Interviewer: What is the target?

Designer: A DUF3876 domain-containing protein from Alistipes, possibly just one domain of it.

Interviewer: Here is the target's sequence: MHGRDNGTDSAQELHRWFDMREAAGVWRSREGSPAVRIFHNDTRKKGGYLIEVAYDRKTVLRRPIRHLWGNIRYFDLWGRIVLFYDAGRDVLTLAGYGDYYREEE

And the starting minibinder: SEEKERIFAKIAELDKHLENLGSPEGEKALQDLLNEAEDFVKEHPELKGPYDHVRDRYNEKKRKGEPLDDPLFKIAVQFFRQKLRYTLRNQ

The two are predicted to dock like this:
Amino acid sequence: MHGRDNGTDSAQELHRWFDMREAAGVWRSREGSPAVRIFHNDTRKKGGYLIEVAYDRKTVLRRPIRHLWGNIRYFDLWGRIVLFYDAGRDVLTLAGYGDYYREEE
Amino acid sequence: SEEKERIFAKIAELDKHLENLGSPEGEKALQDLLNEAEDFVKEHPELKGPYDHVRDRYNEKKRKGEPLDDPLFKIAVQFFRQKLRYTLRNQ
Repeated sequence: MHGRDNGTDSAQELHRWFDMREAAGVWRSREGSPAVRIFHNDTRKKGGYLIEVAYDRKTVLRRPIRHLWGNIRYFDLWGRIVLFYDAGRDVLTLAGYGDYYREEE
Repeated sequence: SEEKERIFAKIAELDKHLENLGSPEGEKALQDLLNEAEDFVKEHPELKGPYDHVRDRYNEKKRKGEPLDDPLFKIAVQFFRQKLRYTLRNQ
């Protein structure tokens, strides 16, 4: 147990985390899942992150990325989809839809 | 199993037509997949959301005479197809 720390880490315990900022970007599947983009919602004072599937510039599906205890992140799109980011491999995983790889911009 | 193999075959056929779902071949492929997967979906609750959405939108479009090439519908079909494939592989 480590002492109180008001930084980005838990004050009581070190956990395996990812910051949503690390998961931001454009992500493509190698298994045929639709591509997604993760970005910060800059339109609100304490805006969170959004995940987006776009067909074209006018046709998009956007969902807020929500947070459960235990560092679980998810969004709802015809059911709940849990997401994970592995910083070591730079791989995004959507539960039930497989691994995504970052598209370089 | 024979059920899984039949469903994989329908996914493969649908994949040939994803860019052209409005064609007779694309519509038949989608219809065949929805029919073939119905019992499997009943046994796998995680598939219910994506399946029901595609089925309901398909039926609505047929009833109204609307084209299947709608971009949002194509995305819904792709999500269902992928989750179905993932679930089949992890059986």

Where do they meet?

Designer: The target's strands supply Val53, Tyr55, Thr59, Leu61 and Tyr97, and its loops add Glu31 through Pro34, Leu77 and Trp78. The binder's fourth helix covers this site, helped by its third. All structures and binding changes here are computed, with none confirmed by measurement.

Interviewer: Binder Ala76 rests against target Trp78. Does p.Ala76Gly compromise predicted binding?

Designer: No, it's an improvement, and we keep it. Glycine hardly reaches Trp78, but binder Pro50 now meets that ring, and binder Gln78 hydrogen-bonds to the target's Gly32 backbone. Removing the methyl may let the tryptophan settle closer.

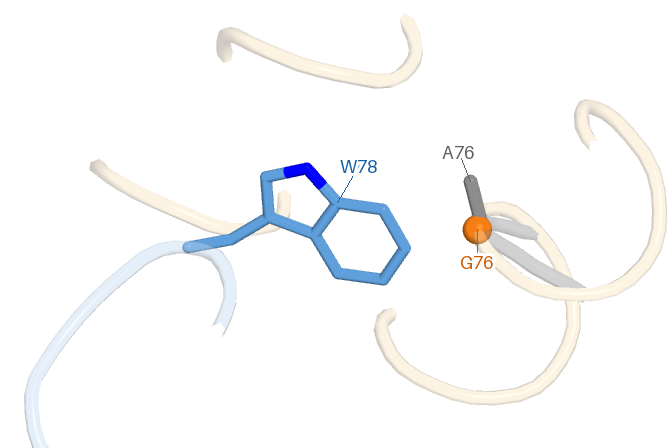
The p.Ala76Gly replacement beside target Trp78, with old side chains gray, new ones orange and target residues blue. These views use one predicted model apiece and draw its polar contacts as dashes; the discussion ignores those that don't recur across predictions.

Interviewer: Binder Pro71 touches target Tyr55 and Thr59, while binder Leu72 touches Thr59 and Leu61. Tighter or looser after p.Pro71Ile/p.Leu72Ala?

Designer: Far looser than the best design so far, by prediction, with no reliable binding pose. Alanine may leave Leu61 poorly covered, but either replacement could be responsible.

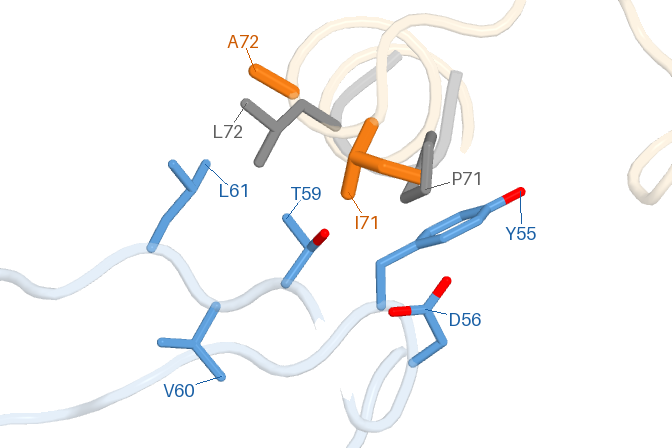
The p.Pro71Ile/p.Leu72Ala replacements near target Tyr55, Thr59 and Leu61.

Interviewer: In the binder, Gly49 grazes target Trp78, Ile75 contacts target Tyr55, Leu61 and Trp78, and Gln82 hydrogen-bonds to target Glu31 and the Tyr97 backbone. What happens with p.Gly49Tyr/p.Ile75Tyr/p.Gln82Tyr?

Designer: Predicted binding gets much weaker, and the binder's placement is uncertain. These bulky rings may crowd the interface, especially at the already enclosed position 75.

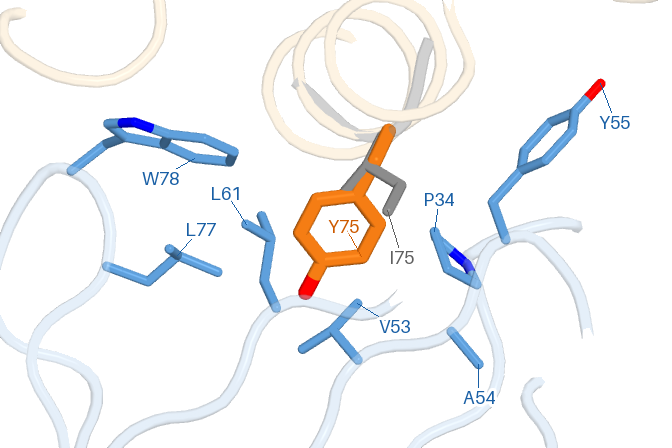
The p.Ile75Tyr replacement, overlaid on the earlier pose, among target Tyr55, Leu61 and Trp78.

Interviewer: Alongside Pro71 and Ile75, binder Phe79 sits among target Pro34, Val53, Leu77, Trp78 and Tyr97. If the binder carried p.Pro71Asp/p.Ile75Val/p.Phe79Tyr, would binding get stronger?

Designer: No, it is expected to weaken sharply, without a trustworthy pose. Valine could leave a gap, and tyrosine could bury an unpaired hydroxyl, though neither effect is isolated.

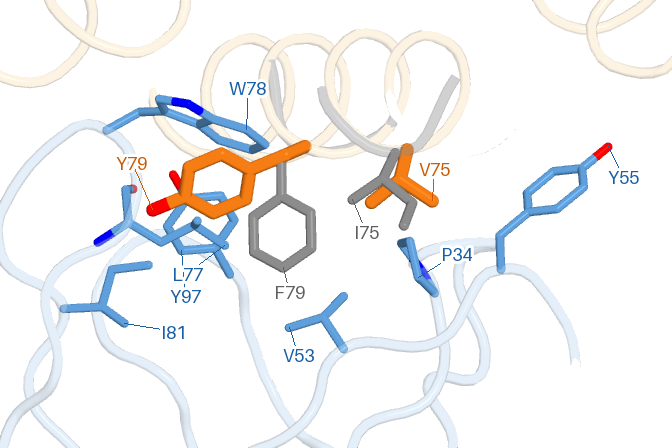
The p.Ile75Val/p.Phe79Tyr replacements, overlaid on the earlier pose, near target Val53, Leu77 and Tyr97.

Interviewer: Binder Pro50 leans on target Trp78, and Phe79 occupies that same hydrophobic patch. Does p.Pro50Ile/p.Phe79Met compromise binding?

Designer: No, it's a predicted improvement and becomes the best design so far. Ile50 touches Trp78 and forms a backbone-to-backbone hydrogen bond with it, plausibly because isoleucine has the amide hydrogen proline lacks. Flexible Met79 keeps phenylalanine's contacts except Val53. The pair gains despite losing polar contacts, including binder Arg89's salt bridge to target Glu31.

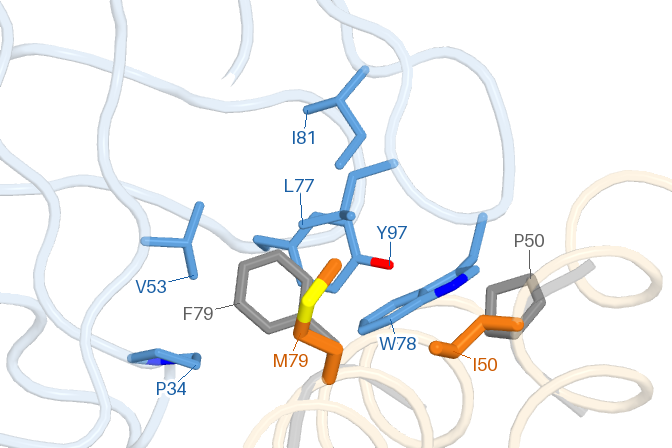
The p.Pro50Ile/p.Phe79Met replacements near target Pro34, Leu77, Trp78 and Tyr97.

Interviewer: Binder Leu72 lies against target Thr59 and Leu61, and binder Lys83 against target Tyr97. Tighter or looser after p.Leu72Ile/p.Lys83Asn?

Designer: Much looser, as modelled. Both new residues keep the same partners, although binder Gln82 loses a hydrogen bond to target Glu31. The contacts don't readily explain so large a drop.

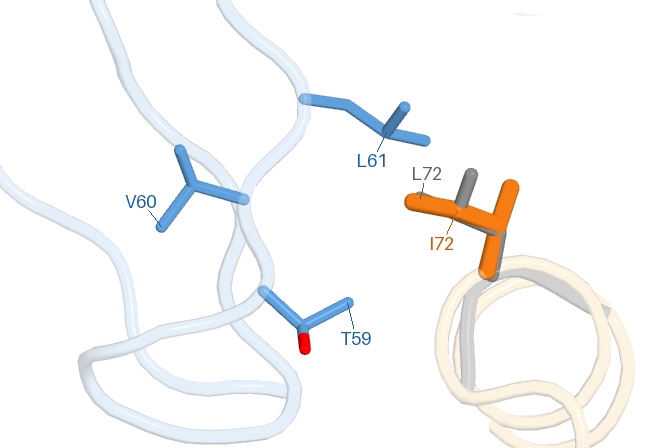
The p.Leu72Ile replacement beside target Thr59, Val60 and Leu61.

Interviewer: Binder Pro71 still meets target Tyr55 and Thr59, and binder Met79 meets target Pro34, Leu77, Trp78 and Tyr97. What happens with p.Pro71Leu/p.Met79Phe?

Designer: Computed binding gets far weaker. Leu71 keeps proline's partners, while Phe79 reaches target Val53 but leaves Trp78, and binder Ile50's backbone hydrogen bond disappears. The fit around Trp78 may be disturbed, though leucine could share the blame.

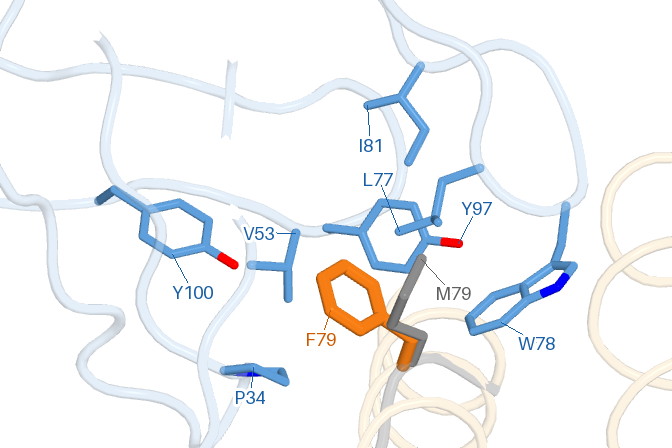
The p.Met79Phe replacement among target Pro34, Val53, Leu77, Trp78 and Tyr97.

Interviewer: Binder His53 both touches and hydrogen-bonds to target Trp78. Would p.His53Ala strengthen binding?

Designer: No, the prediction is a large loss. Alanine still touches Trp78 but cannot make the side-chain hydrogen bond. Other binder residues move against the tryptophan, while Ile50's backbone bond goes and positions 71 and 72 lose contacts. Histidine probably holds this region in register.

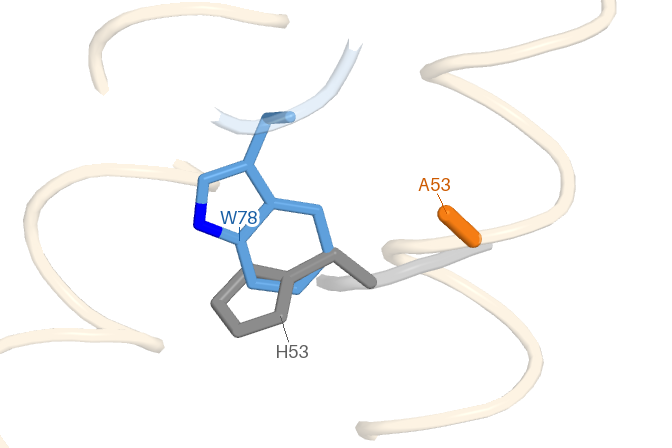
The p.His53Ala replacement beside target Trp78.

Interviewer: In the binder, Leu34 has no steady target contact, Leu72 touches target Thr59 and Leu61, and Gln78 touches target Pro34. Does p.Leu34Ile/p.Leu72Tyr/p.Gln78Asn compromise binding?

Designer: No, predicted binding improves, and all three carry forward. Ile34 stays out of contact, Tyr72 keeps leucine's partners, and Asn78 adds a hydrogen bond to the target's Gly32 backbone. Binder Arg81, Gln82 and Tyr86 form new bonds to target Gly32, Ser33 and Glu31, respectively, as some older Glu31 bonds break. The shorter amide may suit this loop, but no single replacement can claim the gain.

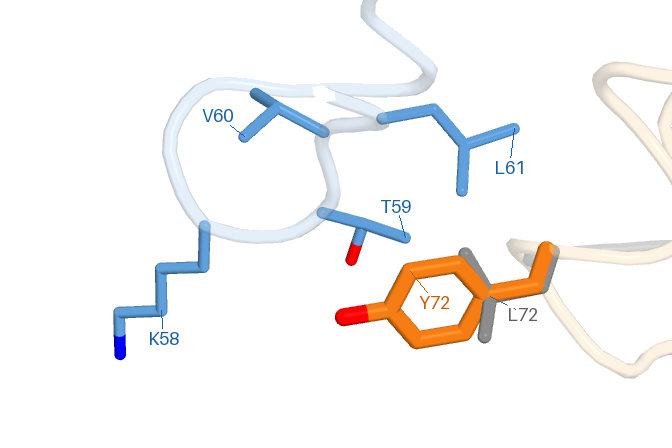
The p.Leu72Tyr replacement near target Lys58, Thr59 and Leu61.

Interviewer: Binder Pro71 contacts target Tyr55 and Thr59, binder Gly76 skims target Trp78, and binder Asn78 bonds to target Gly32. Tighter or looser after p.Pro71Ala/p.Gly76Lys/p.Asn78Lys?

Designer: Far looser in the prediction, with no dependable pose. If even alanine crowds position 76, lysine would fit badly, though the other replacements may contribute.

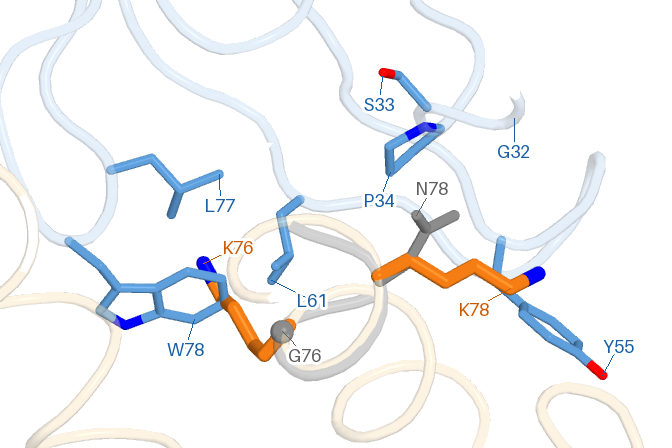
The p.Gly76Lys/p.Asn78Lys replacements, overlaid on the earlier pose, near target Gly32, Pro34 and Trp78.

Interviewer: Binder Ile50 and Arg81 bond to the target's backbone at Trp78 and Gly32, respectively, and Pro71 is as before. What happens with p.Ile50Val/p.Pro71Lys/p.Arg81Leu?

Designer: Predicted binding falls steeply, and the pose is unresolved. Leucine cannot replace arginine's side-chain hydrogen bonding, which is one possible cause among these replacements.

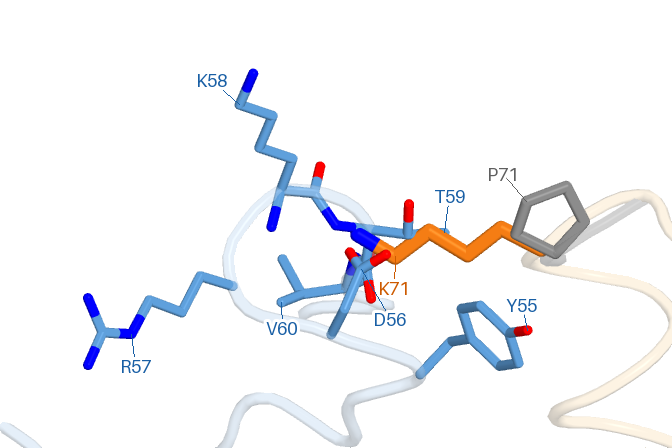
The p.Pro71Lys replacement, overlaid on the earlier pose, near target Tyr55 and Thr59.

Interviewer: Glu19, in a binder loop, hydrogen-bonds to target Tyr55. Would p.Glu19Lys strengthen binding?

Designer: No, modelled binding stays about the same, so we keep glutamate. Lysine makes no lasting target contact, suggesting the original bond contributes little.

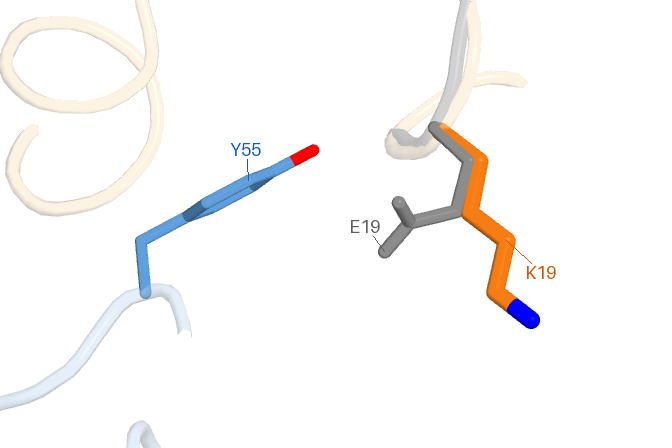
The p.Glu19Lys replacement near target Tyr55.

Interviewer: Take binder Pro71 by itself, against target Tyr55 and Thr59. Does p.Pro71Asn compromise binding?

Designer: No, it roughly matches the best design so far in the prediction, and proline stays. Asparagine touches the same residues, so proline's ring seems dispensable. That cautions against blaming earlier losses simply on its removal.

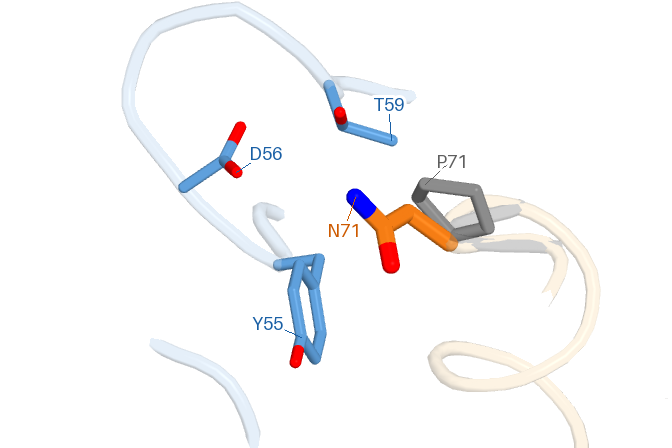
The p.Pro71Asn replacement beside target Tyr55, Asp56 and Thr59.

Interviewer: Binder Tyr72 covers target Thr59 and Leu61, and binder Lys83 touches target Tyr97. Binder Tyr86 bonds to target Glu31 and lies along Gly96 through Gly98. Tighter or looser after p.Tyr72Pro/p.Lys83Arg/p.Tyr86Phe?

Designer: Much looser, as computed, with no convincing pose. Proline could distort the helix, and phenylalanine lacks the hydroxyl for bonding to Glu31, but their effects can't be separated.

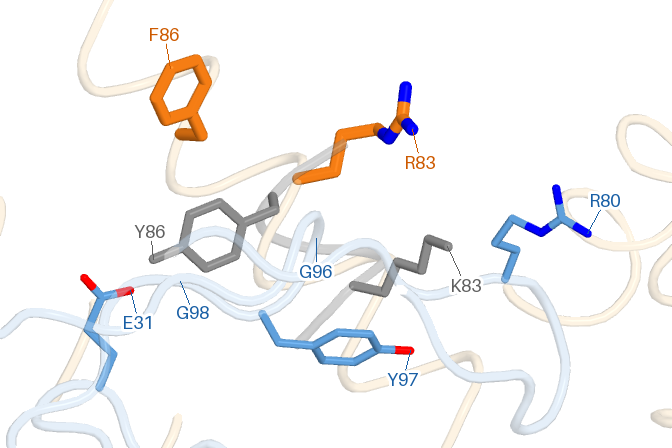
The p.Lys83Arg/p.Tyr86Phe replacements, overlaid on the earlier pose, near target Glu31 and Tyr97.

Interviewer: Binder Met79 fills the patch by target Leu77, binder Arg81 bonds to target Gly32, and binder Arg85 brushes target Glu31. What happens with p.Met79Leu/p.Arg81His/p.Arg85Glu?

Designer: Expected binding gets far weaker, and the binder has no clear placement. Branched leucine might fit poorly, histidine might fall short of Gly32, and glutamate might repel Glu31.

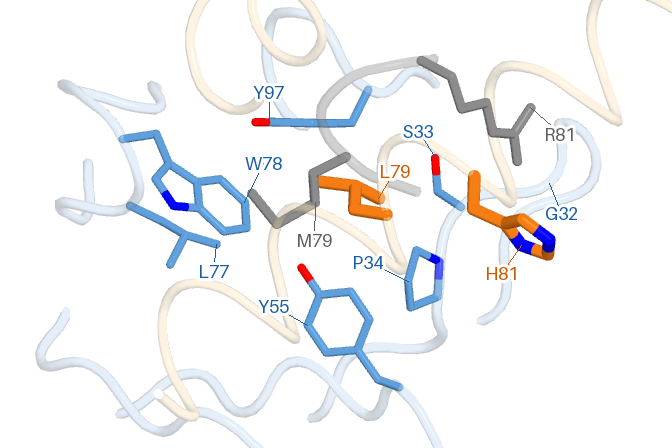
The p.Met79Leu/p.Arg81His replacements near target Gly32, Pro34, Leu77 and Tyr97.

Interviewer: Binder Glu19 and Pro71 both meet target Tyr55, while binder Tyr86 spans target Glu31 and Tyr97. Would p.Glu19Lys/p.Pro71Ala/p.Tyr86His strengthen binding?

Designer: No, it is predicted to weaken greatly, leaving the pose in doubt. Lys19 alone makes little difference, so suspicion falls on Ala71 or His86, whose smaller ring may not span that gap.

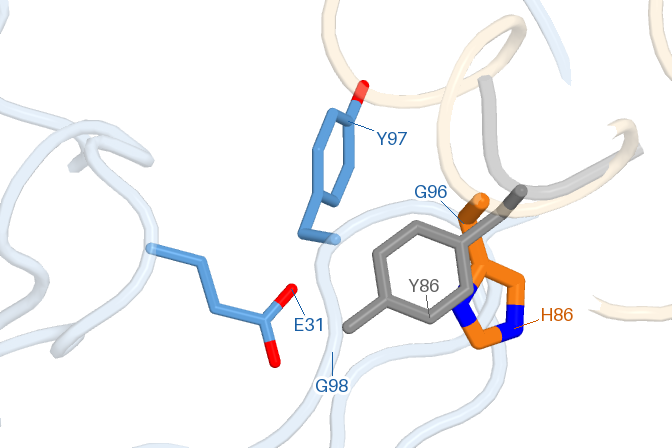
The p.Tyr86His replacement near target Glu31, Gly96, Tyr97 and Gly98.

Interviewer: Consider binder Glu19's bond to target Tyr55 again. Does p.Glu19Val compromise binding?

Designer: No, predicted binding is about level, and we don't adopt it. Valine makes no steady contact, again suggesting a minor position. Binder Tyr86 also loses its bond to target Glu31, so that bond alone may not be decisive.

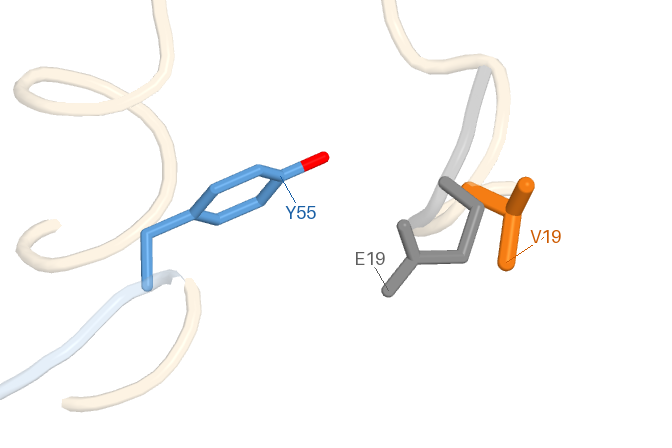
The p.Glu19Val replacement near target Tyr55.

Interviewer: Which design is best overall?

Designer: The one carrying p.Leu34Ile/p.Pro50Ile/p.Leu72Tyr/p.Ala76Gly/p.Gln78Asn/p.Phe79Met. It has a confidently modelled interface and is predicted to bind far better than the start.

Its sequence is: SEEKERIFAKIAELDKHLENLGSPEGEKALQDLINEAEDFVKEHPELKGIYDHVRDRYNEKKRKGEPLDDPYFKIGVNMFRQKLRYTLRNQ

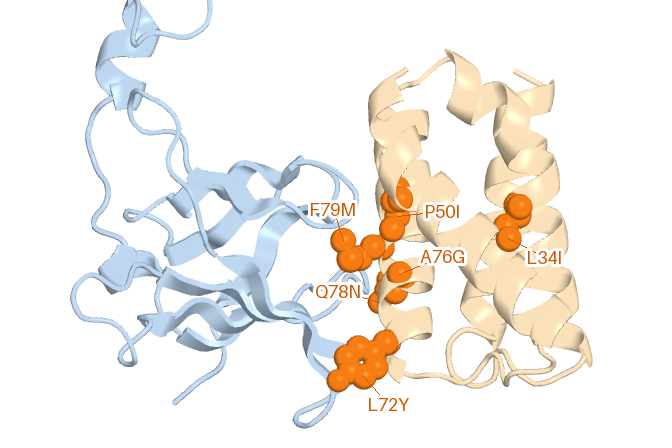
The final complex, with target pale blue, binder pale orange and side chains differing from the start as orange spheres.

Interviewer: What does this target want from a binder?

Designer: Around target Trp78, the predictions favor hydrogen-bonding His53 and tiny Gly76, each supported by a single replacement, plus Ile50 with its free backbone amide. They favor hydrophobic Ile75 and flexible Met79 in the center, with aromatic Tyr72 over target Thr59 and Leu61. Along the target's Glu31 to Ser33 loop, they favor polar partners in Asn78, Arg81, Gln82 and Tyr86, with Lys83 against target Tyr97. Those preferences rest on combined replacements and are less certain.

Binder position 19 looks tolerant, and 71 accepts asparagine. The predictions argue against removing His53 and, more tentatively, against bulk at 75 or 76, proline at 72, and stripping hydrogen-bonding groups from the side chains facing that loop.